Substitutions in an antibody Fv against UPF0235 protein RAS2_25690

The target was the bacterial UPF0235 protein RAS2_25690: MSASTPNPFSRCCLPTPQGVEIKVKVVPGASRSQIAGALGDALKVQVTAPPEKGKANEAVIALLAAKFQLPRSDISLIAGATSPRKTFLVRGISLEVIVSALASS

The starting Fv, with heavy (H:) and light (L:) chains each numbered sequentially, was: VH: EVTLKESGPALVKPTQTLTLTCTFSGFSLSTPGVVVGWIRQPPGKALEWLANILWNDMKSYNPSLKNRLTISKDTSKNQVVLTMTNMDPVDTATYYCARLVKPFYGVWGQGTMVTVSS VL: DIQMTQSPSSLSASVGDRVTITCLASEDISSWLAWYQQKPGKAPKLLIYAASSLQSGVPSRFSGSGSGTDYTLTISSLQPEDFATYYCQQQYSSPLTFGGGTKVEIK

Co-folded model of the target and the binder:
Amino acid sequence: MSASTPNPFSRCCLPTPQGVEIKVKVVPGASRSQIAGALGDALKVQVTAPPEKGKANEAVIALLAAKFQLPRSDISLIAGATSPRKTFLVRGISLEVIVSALASS
Amino acid sequence: EVTLKESGPALVKPTQTLTLTCTFSGFSLSTPGVVVGWIRQPPGKALEWLANILWNDMKSYNPSLKNRLTISKDTSKNQVVLTMTNMDPVDTATYYCARLVKPFYGVWGQGTMVTVSS
Amino acid sequence: DIQMTQSPSSLSASVGDRVTITCLASEDISSWLAWYQQKPGKAPKLLIYAASSLQSGVPSRFSGSGSGTDYTLTISSLQPEDFATYYCQQQYSSPLTFGGGTKVEIK
């Protein structure tokens, strides 16, 4: 019902002067590309792309850009290039936009 | 420069529907990431968030008022409209529209006072 | 809902004093906090965003600090133009909520 519990997606996000940093746990080589929900402090993201040569990173950027209806150039990988735990900077967006987009489906 | 201005009736009778218009300049609601919201302040009291509308037409409402509020936009006119049904004297307040800037309400209109009385 | 408790509700201080206003969130809001200044008859003005980042055009005597649930606005040397009510606001979880305000009066 009207659960006023903390939104789990908010825990994944940090406000900075440059934009919103989103912590992501990436699962490459999955059967489908999707945002699978919150996993602790990270947004779990599955992509069909393989892990090597930045392909998974590009797939995550594309998925987030589509989800938030932002140009891909507004999303950058800022940490964890070779790690499943990554941080993406999203420019020109608010936490409410992120949460609303992630909660709808 | 970025400006916002609220317009609407200064006086509304109980049970009537309030319609407020926020007219802005210096930005567009078609720009990705743009959010405009409505906040009210009863005389001598704290601020209360009402609703937000996003450039992609997603909307959010204060759940305590959700059944009474509708927010919409007209991008071609640079306007955001708030409708609030079944007005009551406790809804007497100054109503502000504001734009989010990174990602907090950085630019506010001057506000419009709405009095609800019989 | 996340409740924002400001303290004190009012204070009196002299020009040049250091003023500290606190804001306590009912749960961890991860620095998704803003501070606003509101002068009588005027709209609020954003001072601090993301808990500690100074908004453009705001004097450097204003600063924000804190994390988790506990946040502080500091005015390092109070000026006559700082007479106002100050509000904190969380943007971590809907509904967006404001503190009850702190009225600062200049002696």
């Amino acid at each position: 019902m009207s659960a006023s519990t903390p939104n789990p997606f908010s825990r994944c996000c940090l406000p900075t002067p440059q934009g919103v940093e989103i912590k992501v746990k990436v699962v490459p080589g999955a059967s489908r590309s999707q945002i699978a929900g919150a996993l602790g402090d990270a947004l779990k993201v599955q992509v069909t792309a393989p892990p090597e040569k930045g392909k998974a990173n590009e797939a995550v950027i594309a998925l987030l850009a589509a989800k938030f209806q932002l140009p891909r150039s507004d999303i950058s990988l800022i940490a964890g290039a070779t790690s499943p735990r990554k941080t993406f900077l999203v420019r020109g967006i608010s936490l409410e936009v992120i949460v609303s987009a992630l909660a709808s489906s | 420069e970025v400006t916002l201005k609220e317009s609407g009736p200064a006086l509304v009778k109980p049970t009537q529907t309030l319609t407020l218009t926020c007219t802005f300049s210096g930005f567009s609601l078609s720009t990705p990431g743009v959010v405009v919201g409505w906040i009210r302040q009863p005389p001598g009291k704290a601020l209360e968030w009402l609703a937000n509308i996003l450039w992609n037409d997603m909307k959010s409402y204060n759940p305590s008022l959700k059944n009474r509020l509708t927010i919409s936009k007209d991008t071609s006119k640079n306007q955001v409209v708030l409708t609030m049904t079944n007005m009551d004297p406790v809804d007497t307040a100054t109503y502000y529209c504001a734009r989010l800037v990174k990602p907090f309400y950085g630019v506010w209109g001057q506000g419009t006072m709405v009095t609800v009385s019989s | 809902d996340i409740q924002m408790t400001q303290s004190p509700s009012s204070l009196s201080a002299s020009v040049g004093d250091r003023v500290t206003i606190t804001c306590l969130a009912s749960e961890d809001i991860s620095s998704w906090l803003a501070w606003y200044q509101q002068k009588p008859g005027k709209a609020p003005k954003l001072l601090i965003y993301a808990a500690s980042s100074l908004q453009s055009g705001v004097p450097s005597r204003f600063s924000g600090s804190g994390s988790g649930t506990d946040y502080t606005l500091t005015i390092s040397s109070l000026q006559p133009e700082d007479f106002a009510t100050y509000y904190c606001q969380q943007q971590y979880s809907s509904p967006l909520t404001f503190g009850g305000g702190t009225k600062v009066e200049i002696k």

All structures and binding outcomes here were predicted, and none was measured.

The first mutant, H:N56I/L:Y92W, was predicted to be a worse binder than the start. In CDR-L3, L:Y92 had rested against target S10 and R11 and hydrogen-bonded to both, whereas H:N56 in CDR-H2 only grazed target Q69. The mutant could not be placed reliably. A bulkier indole may have fitted poorly at L:92, but the two substitutions were not separated.

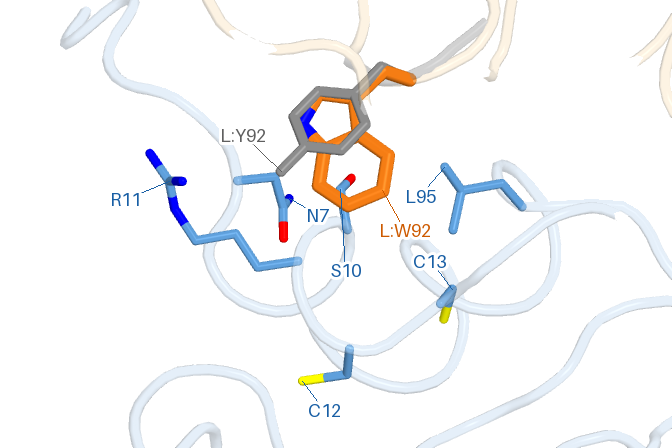
L:Y92W laid onto the earlier pose near target S10 and R11, with the old side chain gray, the new one orange and target residues blue. Here and below, any dashes link polar atoms that lie close in one sampled model; the description keeps to bonds found in a majority of the models.

Computed against the start, L:S53R came out negative for binding. This CDR-L2 serine sat at the rim, just reaching target P17. The arginine mutant had no dependable pose, and so slight an original contact did little to explain the loss.

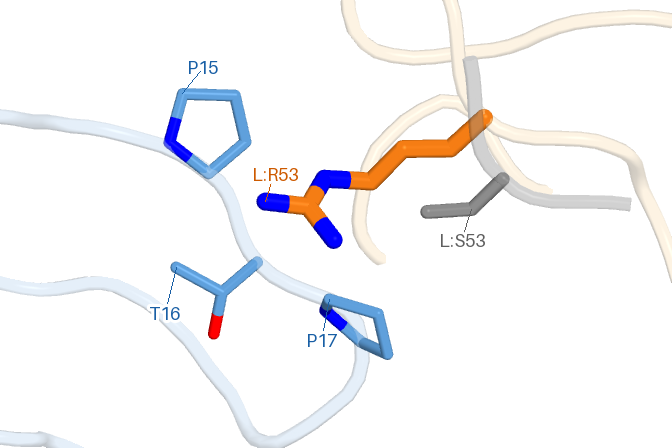
L:S53R beside target P15, T16 and P17.

The H:L100F mutant was modelled as associating less readily than the start. The CDR-H3 leucine had brushed target S94, and with phenylalanine the docking became uncertain. Perhaps there was too little room for a rigid ring.

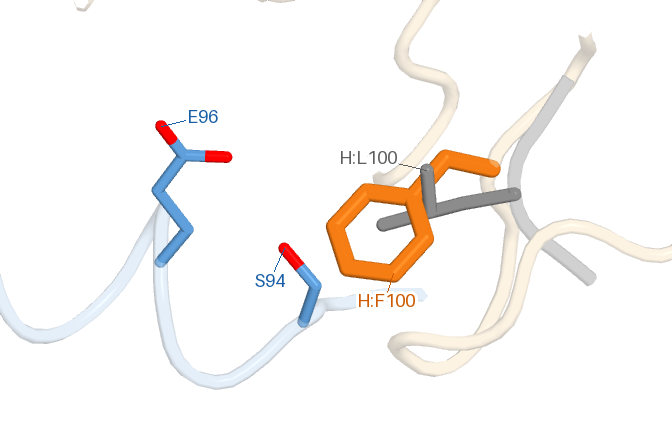
H:L100F laid onto the earlier pose, with target S94 and E96.

For L:W32Y, the model expected binding to fall. The CDR-L1 tryptophan had covered a largely hydrophobic patch of target C13, L14, P15, V20 and L95, and hydrogen-bonded to the C13 backbone. No convincing complex emerged with tyrosine, which probably could not reproduce both the indole's broad face and the position of its NH.

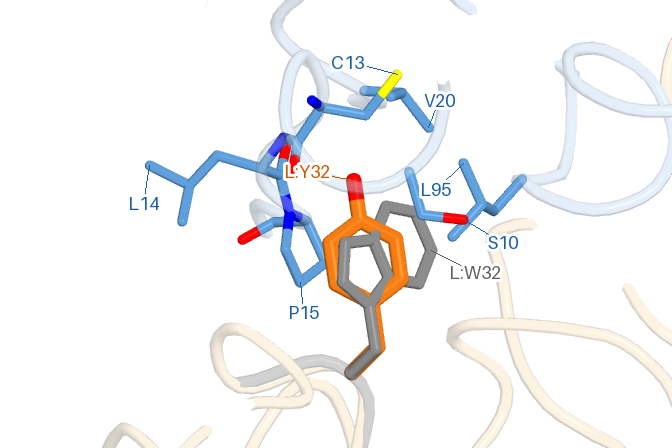
L:W32Y laid onto the earlier pose among target C13, L14, P15, V20 and L95.

L:S30N gave a better predicted binder and became the best design so far. Serine at this CDR-L1 position had only skimmed target L14 and P15, while asparagine made a hydrogen bond to the target C13 backbone. The longer amide apparently reached a main-chain group that the hydroxyl could not, outweighing a lost contact between L:W32 and target L14.

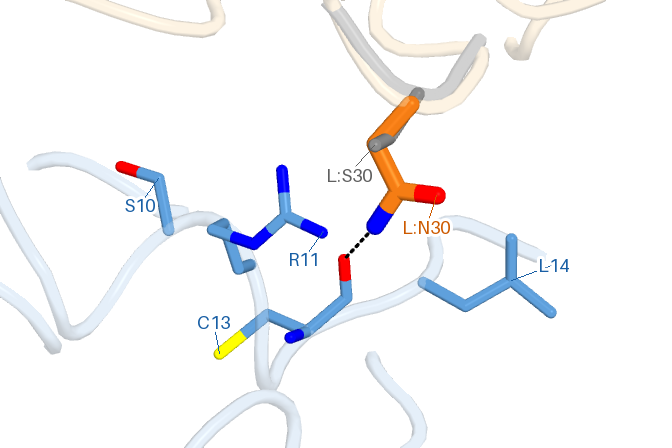
L:S30N with target S10, R11, C13 and L14.

Computed against that design, H:M58R/L:N30S was strongly negative for binding. It removed the asparagine that bonded to target C13 and replaced a CDR-H2 methionine lying against target S100, leaving no trustworthy pose. The reversion presumably gave back the previous gain, and the arginine may have added a cost, though it was not tested alone.

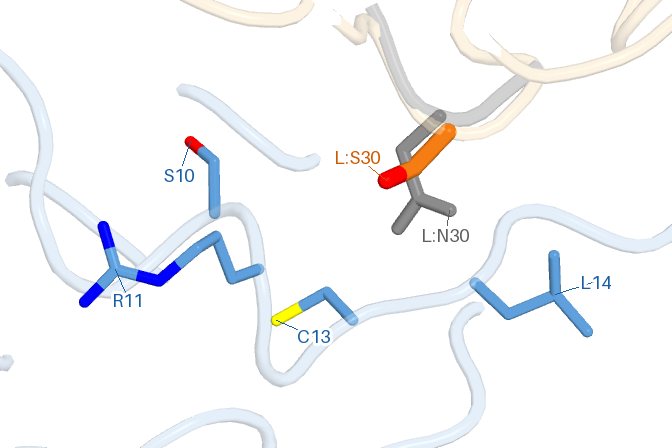
L:N30S with target S10, R11, C13 and L14.

The H:M58T/L:L96Y mutant was predicted to associate more readily than the best design so far, and both substitutions were carried forward with L:N30. Threonine kept only a trace of the methionine's contact with target S100. In CDR-L3, tyrosine reached target E96, where leucine had made no consistent contact. That extra reach was a plausible source of the gain, but neither substitution could be credited alone.

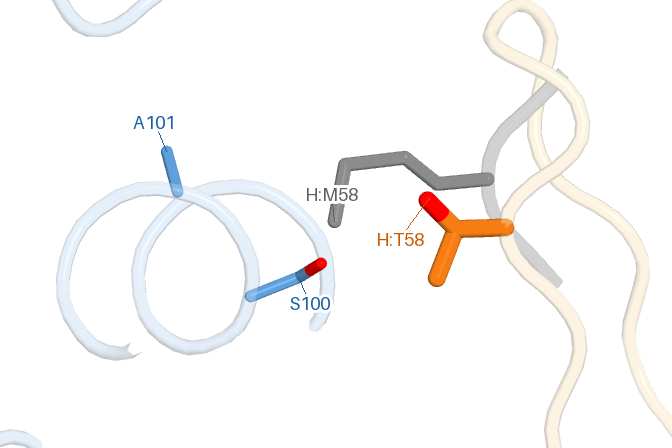
H:M58T beside target S100 and A101.

For L:Y92L, the model expected binding to hold, and the tyrosine stayed. Leucine still lay against target S10 but lost the backbone hydrogen bond to it. Meanwhile target R11 gained a salt bridge with L:E27 and a hydrogen bond from the L:D28 backbone, which may have balanced the loss.

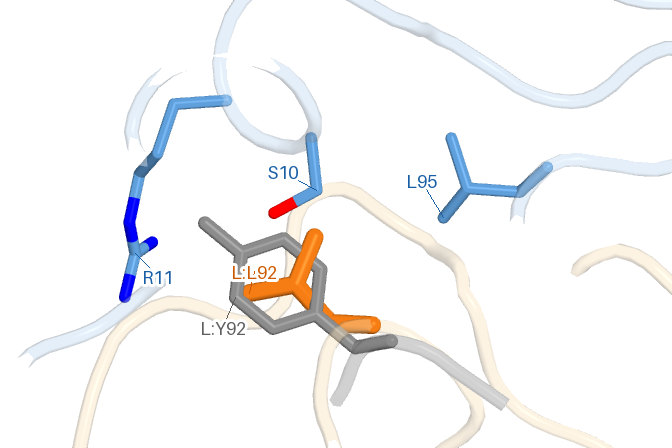
L:Y92L with target S10, R11 and L95.

H:L54I brought essentially no change in predicted binding and was not kept. Both isomers contacted target E96 and V97 from CDR-H2, suggesting that this helix face accepted either branching pattern. An added contact between L:Y92 and target R11 made no evident difference.

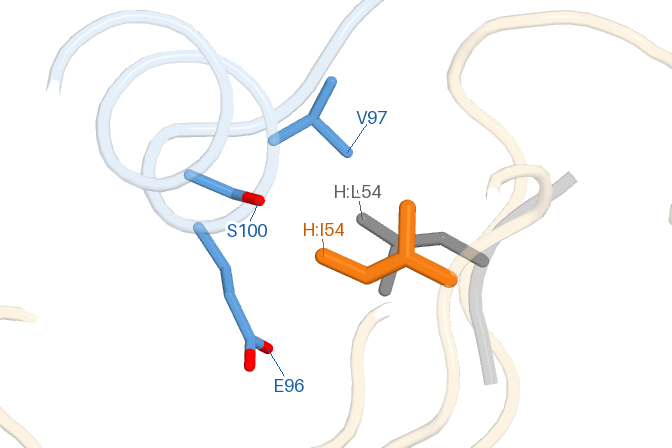
H:L54I beside target E96, V97 and S100.

Computed against the best design so far, L:N30D was strongly negative for binding. Asparagine had bonded to the target C13 backbone, and the aspartate mutant could not be docked with confidence. The two are almost the same shape, but aspartate is charged and its side chain cannot donate a hydrogen bond. Together with the serine result, this suggested a need for a donor of sufficient reach, probably facing a backbone carbonyl.

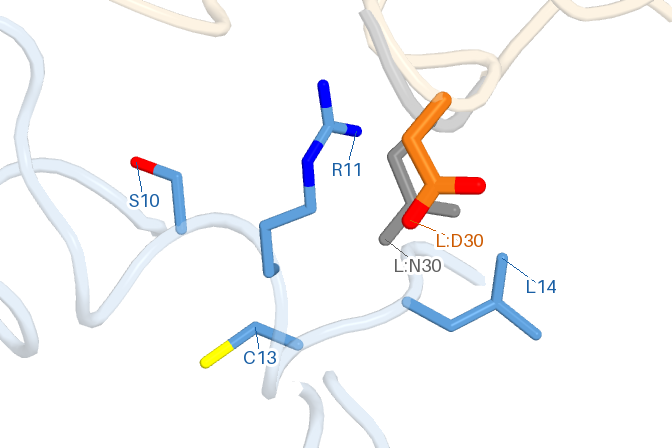
L:N30D with target S10, R11, C13 and L14.

The L:S53D mutant was modelled as associating less readily and was dropped. Aspartate made fuller contact with target P17 than serine had, and L:Y92 picked up target R11, so the contacts did not explain the decline. Since arginine had also fared worse, a small neutral residue may suit the proline's surroundings better than either charge.

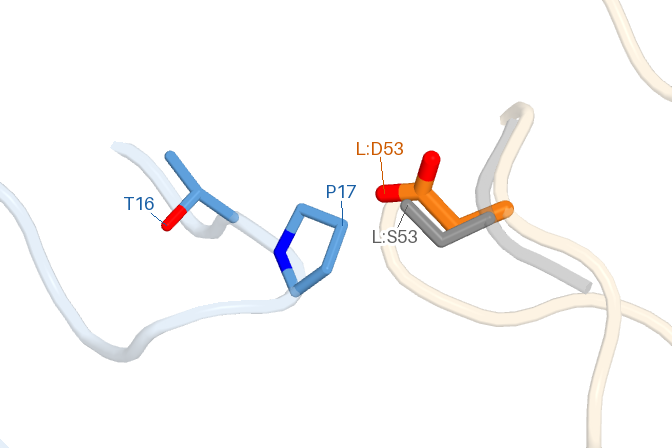
L:S53D beside target T16 and P17.

For H:P103N, the model expected binding to rise, and the substitution joined the best design so far. By this stage the CDR-H3 proline only grazed target S94. Asparagine settled against S94 and hydrogen-bonded to the target L95 backbone, although H:L100 lost its own S94 contact. As at L:30, the gain seemed to come from pairing with exposed target main chain, here replacing a residue with no donor at all.

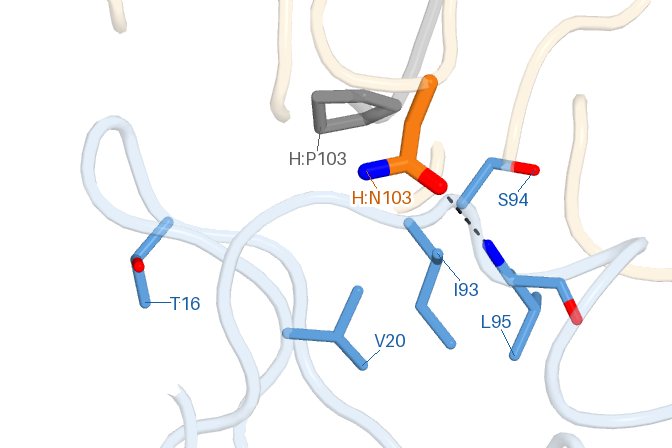
H:P103N with target I93, S94 and L95.

L:Y92L, retried in this new background, again left predicted binding about the same and was not adopted. Leucine kept contact with target S10 but gave up the backbone hydrogen bond and the packing against target R11. L:E27 and L:D28 engaged R11 as before, and H:F104 reached target P15, so the exchange again looked roughly even.

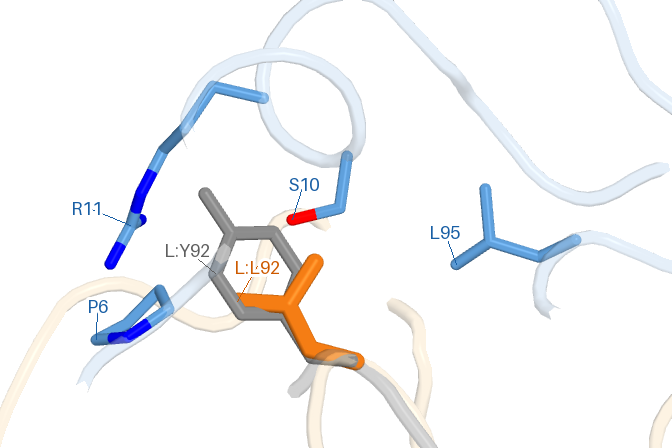
L:Y92L with target P6, S10, R11 and L95.

Computed against the best design so far, H:N52M/L:Y96F was negative for binding. Both new side chains still touched target E96, but the glutamate lost its hydrogen bonds from H:N52 and H:S60 in CDR-H2. Surrounding a carboxylate with nonpolar groups was likely costly, though the missing amide and the missing tyrosine hydroxyl could not be weighed separately.

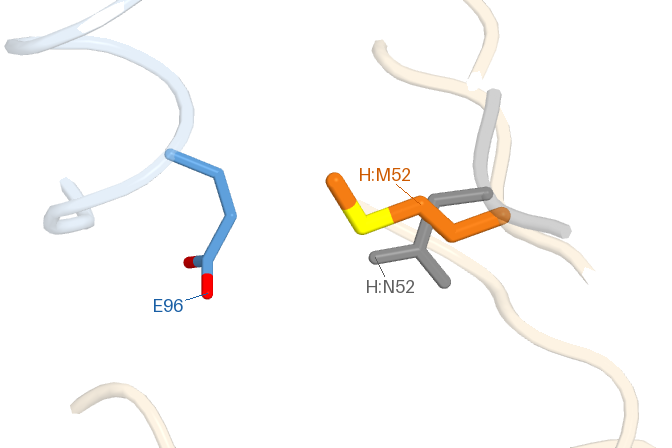
H:N52M beside target E96.

The L:S93G mutant was predicted to associate more readily and became the best design so far. Glycine, like serine, made only glancing contact with target N7, but its CDR-L3 neighbour L:Y92 now lay against that residue. The benefit may have been indirect, with a more permissive backbone letting the tyrosine settle closer.

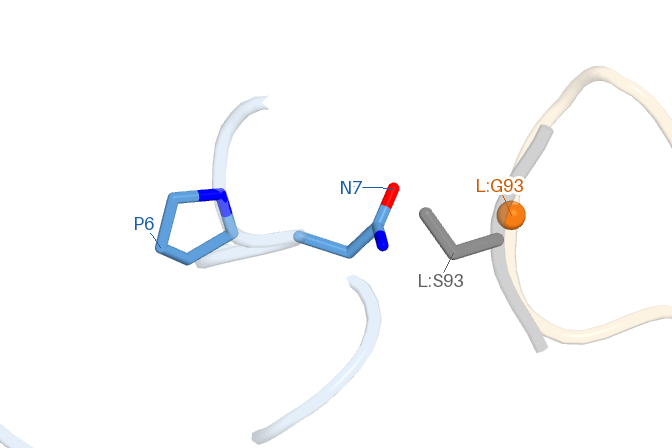
L:S93G beside target P6 and N7.

For H:N52Y, the model expected binding to fall sharply. Tyrosine kept contact with target E96, but the hydrogen bonds from H:52 and H:S60 both disappeared, and a new one from L:Q91 evidently did not compensate. L:Y49 also lost target P17 and L:Y92 lost target N7, as though the ring had shifted the whole Fv. Like the methionine-containing mutant, this pointed to a compact polar residue at H:52.

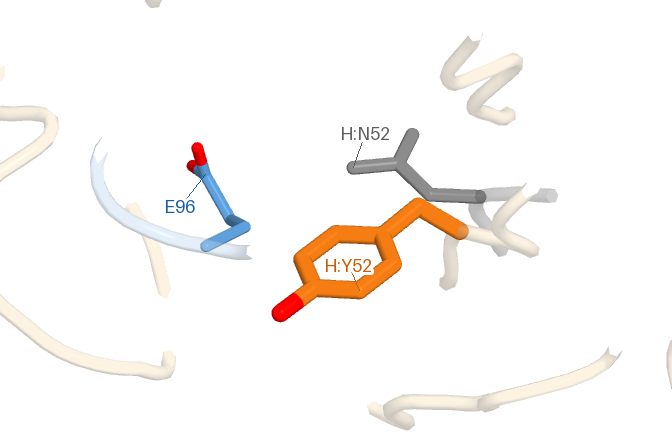
H:N52Y beside target E96.

The best design overall carried H:M58T/H:P103N/L:S30N/L:S93G/L:L96Y, had a confidently modelled interface, and was predicted to bind far better than the start: VH: EVTLKESGPALVKPTQTLTLTCTFSGFSLSTPGVVVGWIRQPPGKALEWLANILWNDTKSYNPSLKNRLTISKDTSKNQVVLTMTNMDPVDTATYYCARLVKNFYGVWGQGTMVTVSS VL: DIQMTQSPSSLSASVGDRVTITCLASEDINSWLAWYQQKPGKAPKLLIYAASSLQSGVPSRFSGSGSGTDYTLTISSLQPEDFATYYCQQQYGSPYTFGGGTKVEIK

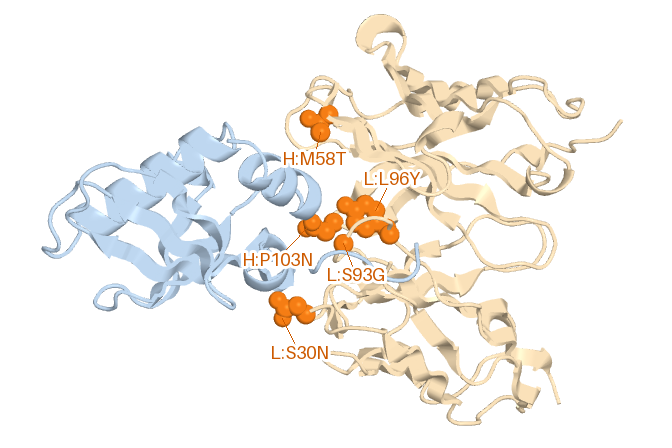
The final complex, with the target pale blue, the binder pale orange and side chains that differ from the start as orange spheres.

Overall, the predictions favored a binder that paired with exposed target backbone around a hydrophobic patch. Tryptophan at L:32 covered that patch, while asparagines bonded to main chain, L:N30 at target R11 and C13 and H:N103 at target L95. Target E96 was best served by compact polar partners, H:N52 and H:S60, with L:Y96 alongside, although that tyrosine was introduced only together with H:T58. Nonpolar contacts completed the site, with H:L54 and H:W55 on target V97, L:A50 on target P15 and L:Y49 on target P17.

The models accepted leucine or isoleucine at H:54 and tyrosine or leucine at L:92, and preferred glycine to serine at L:93. They disfavored aspartate or serine at L:30, tyrosine at L:32, either charge at L:53, phenylalanine at H:100, and larger residues at H:52 that cost target E96 its heavy-chain hydrogen bonds.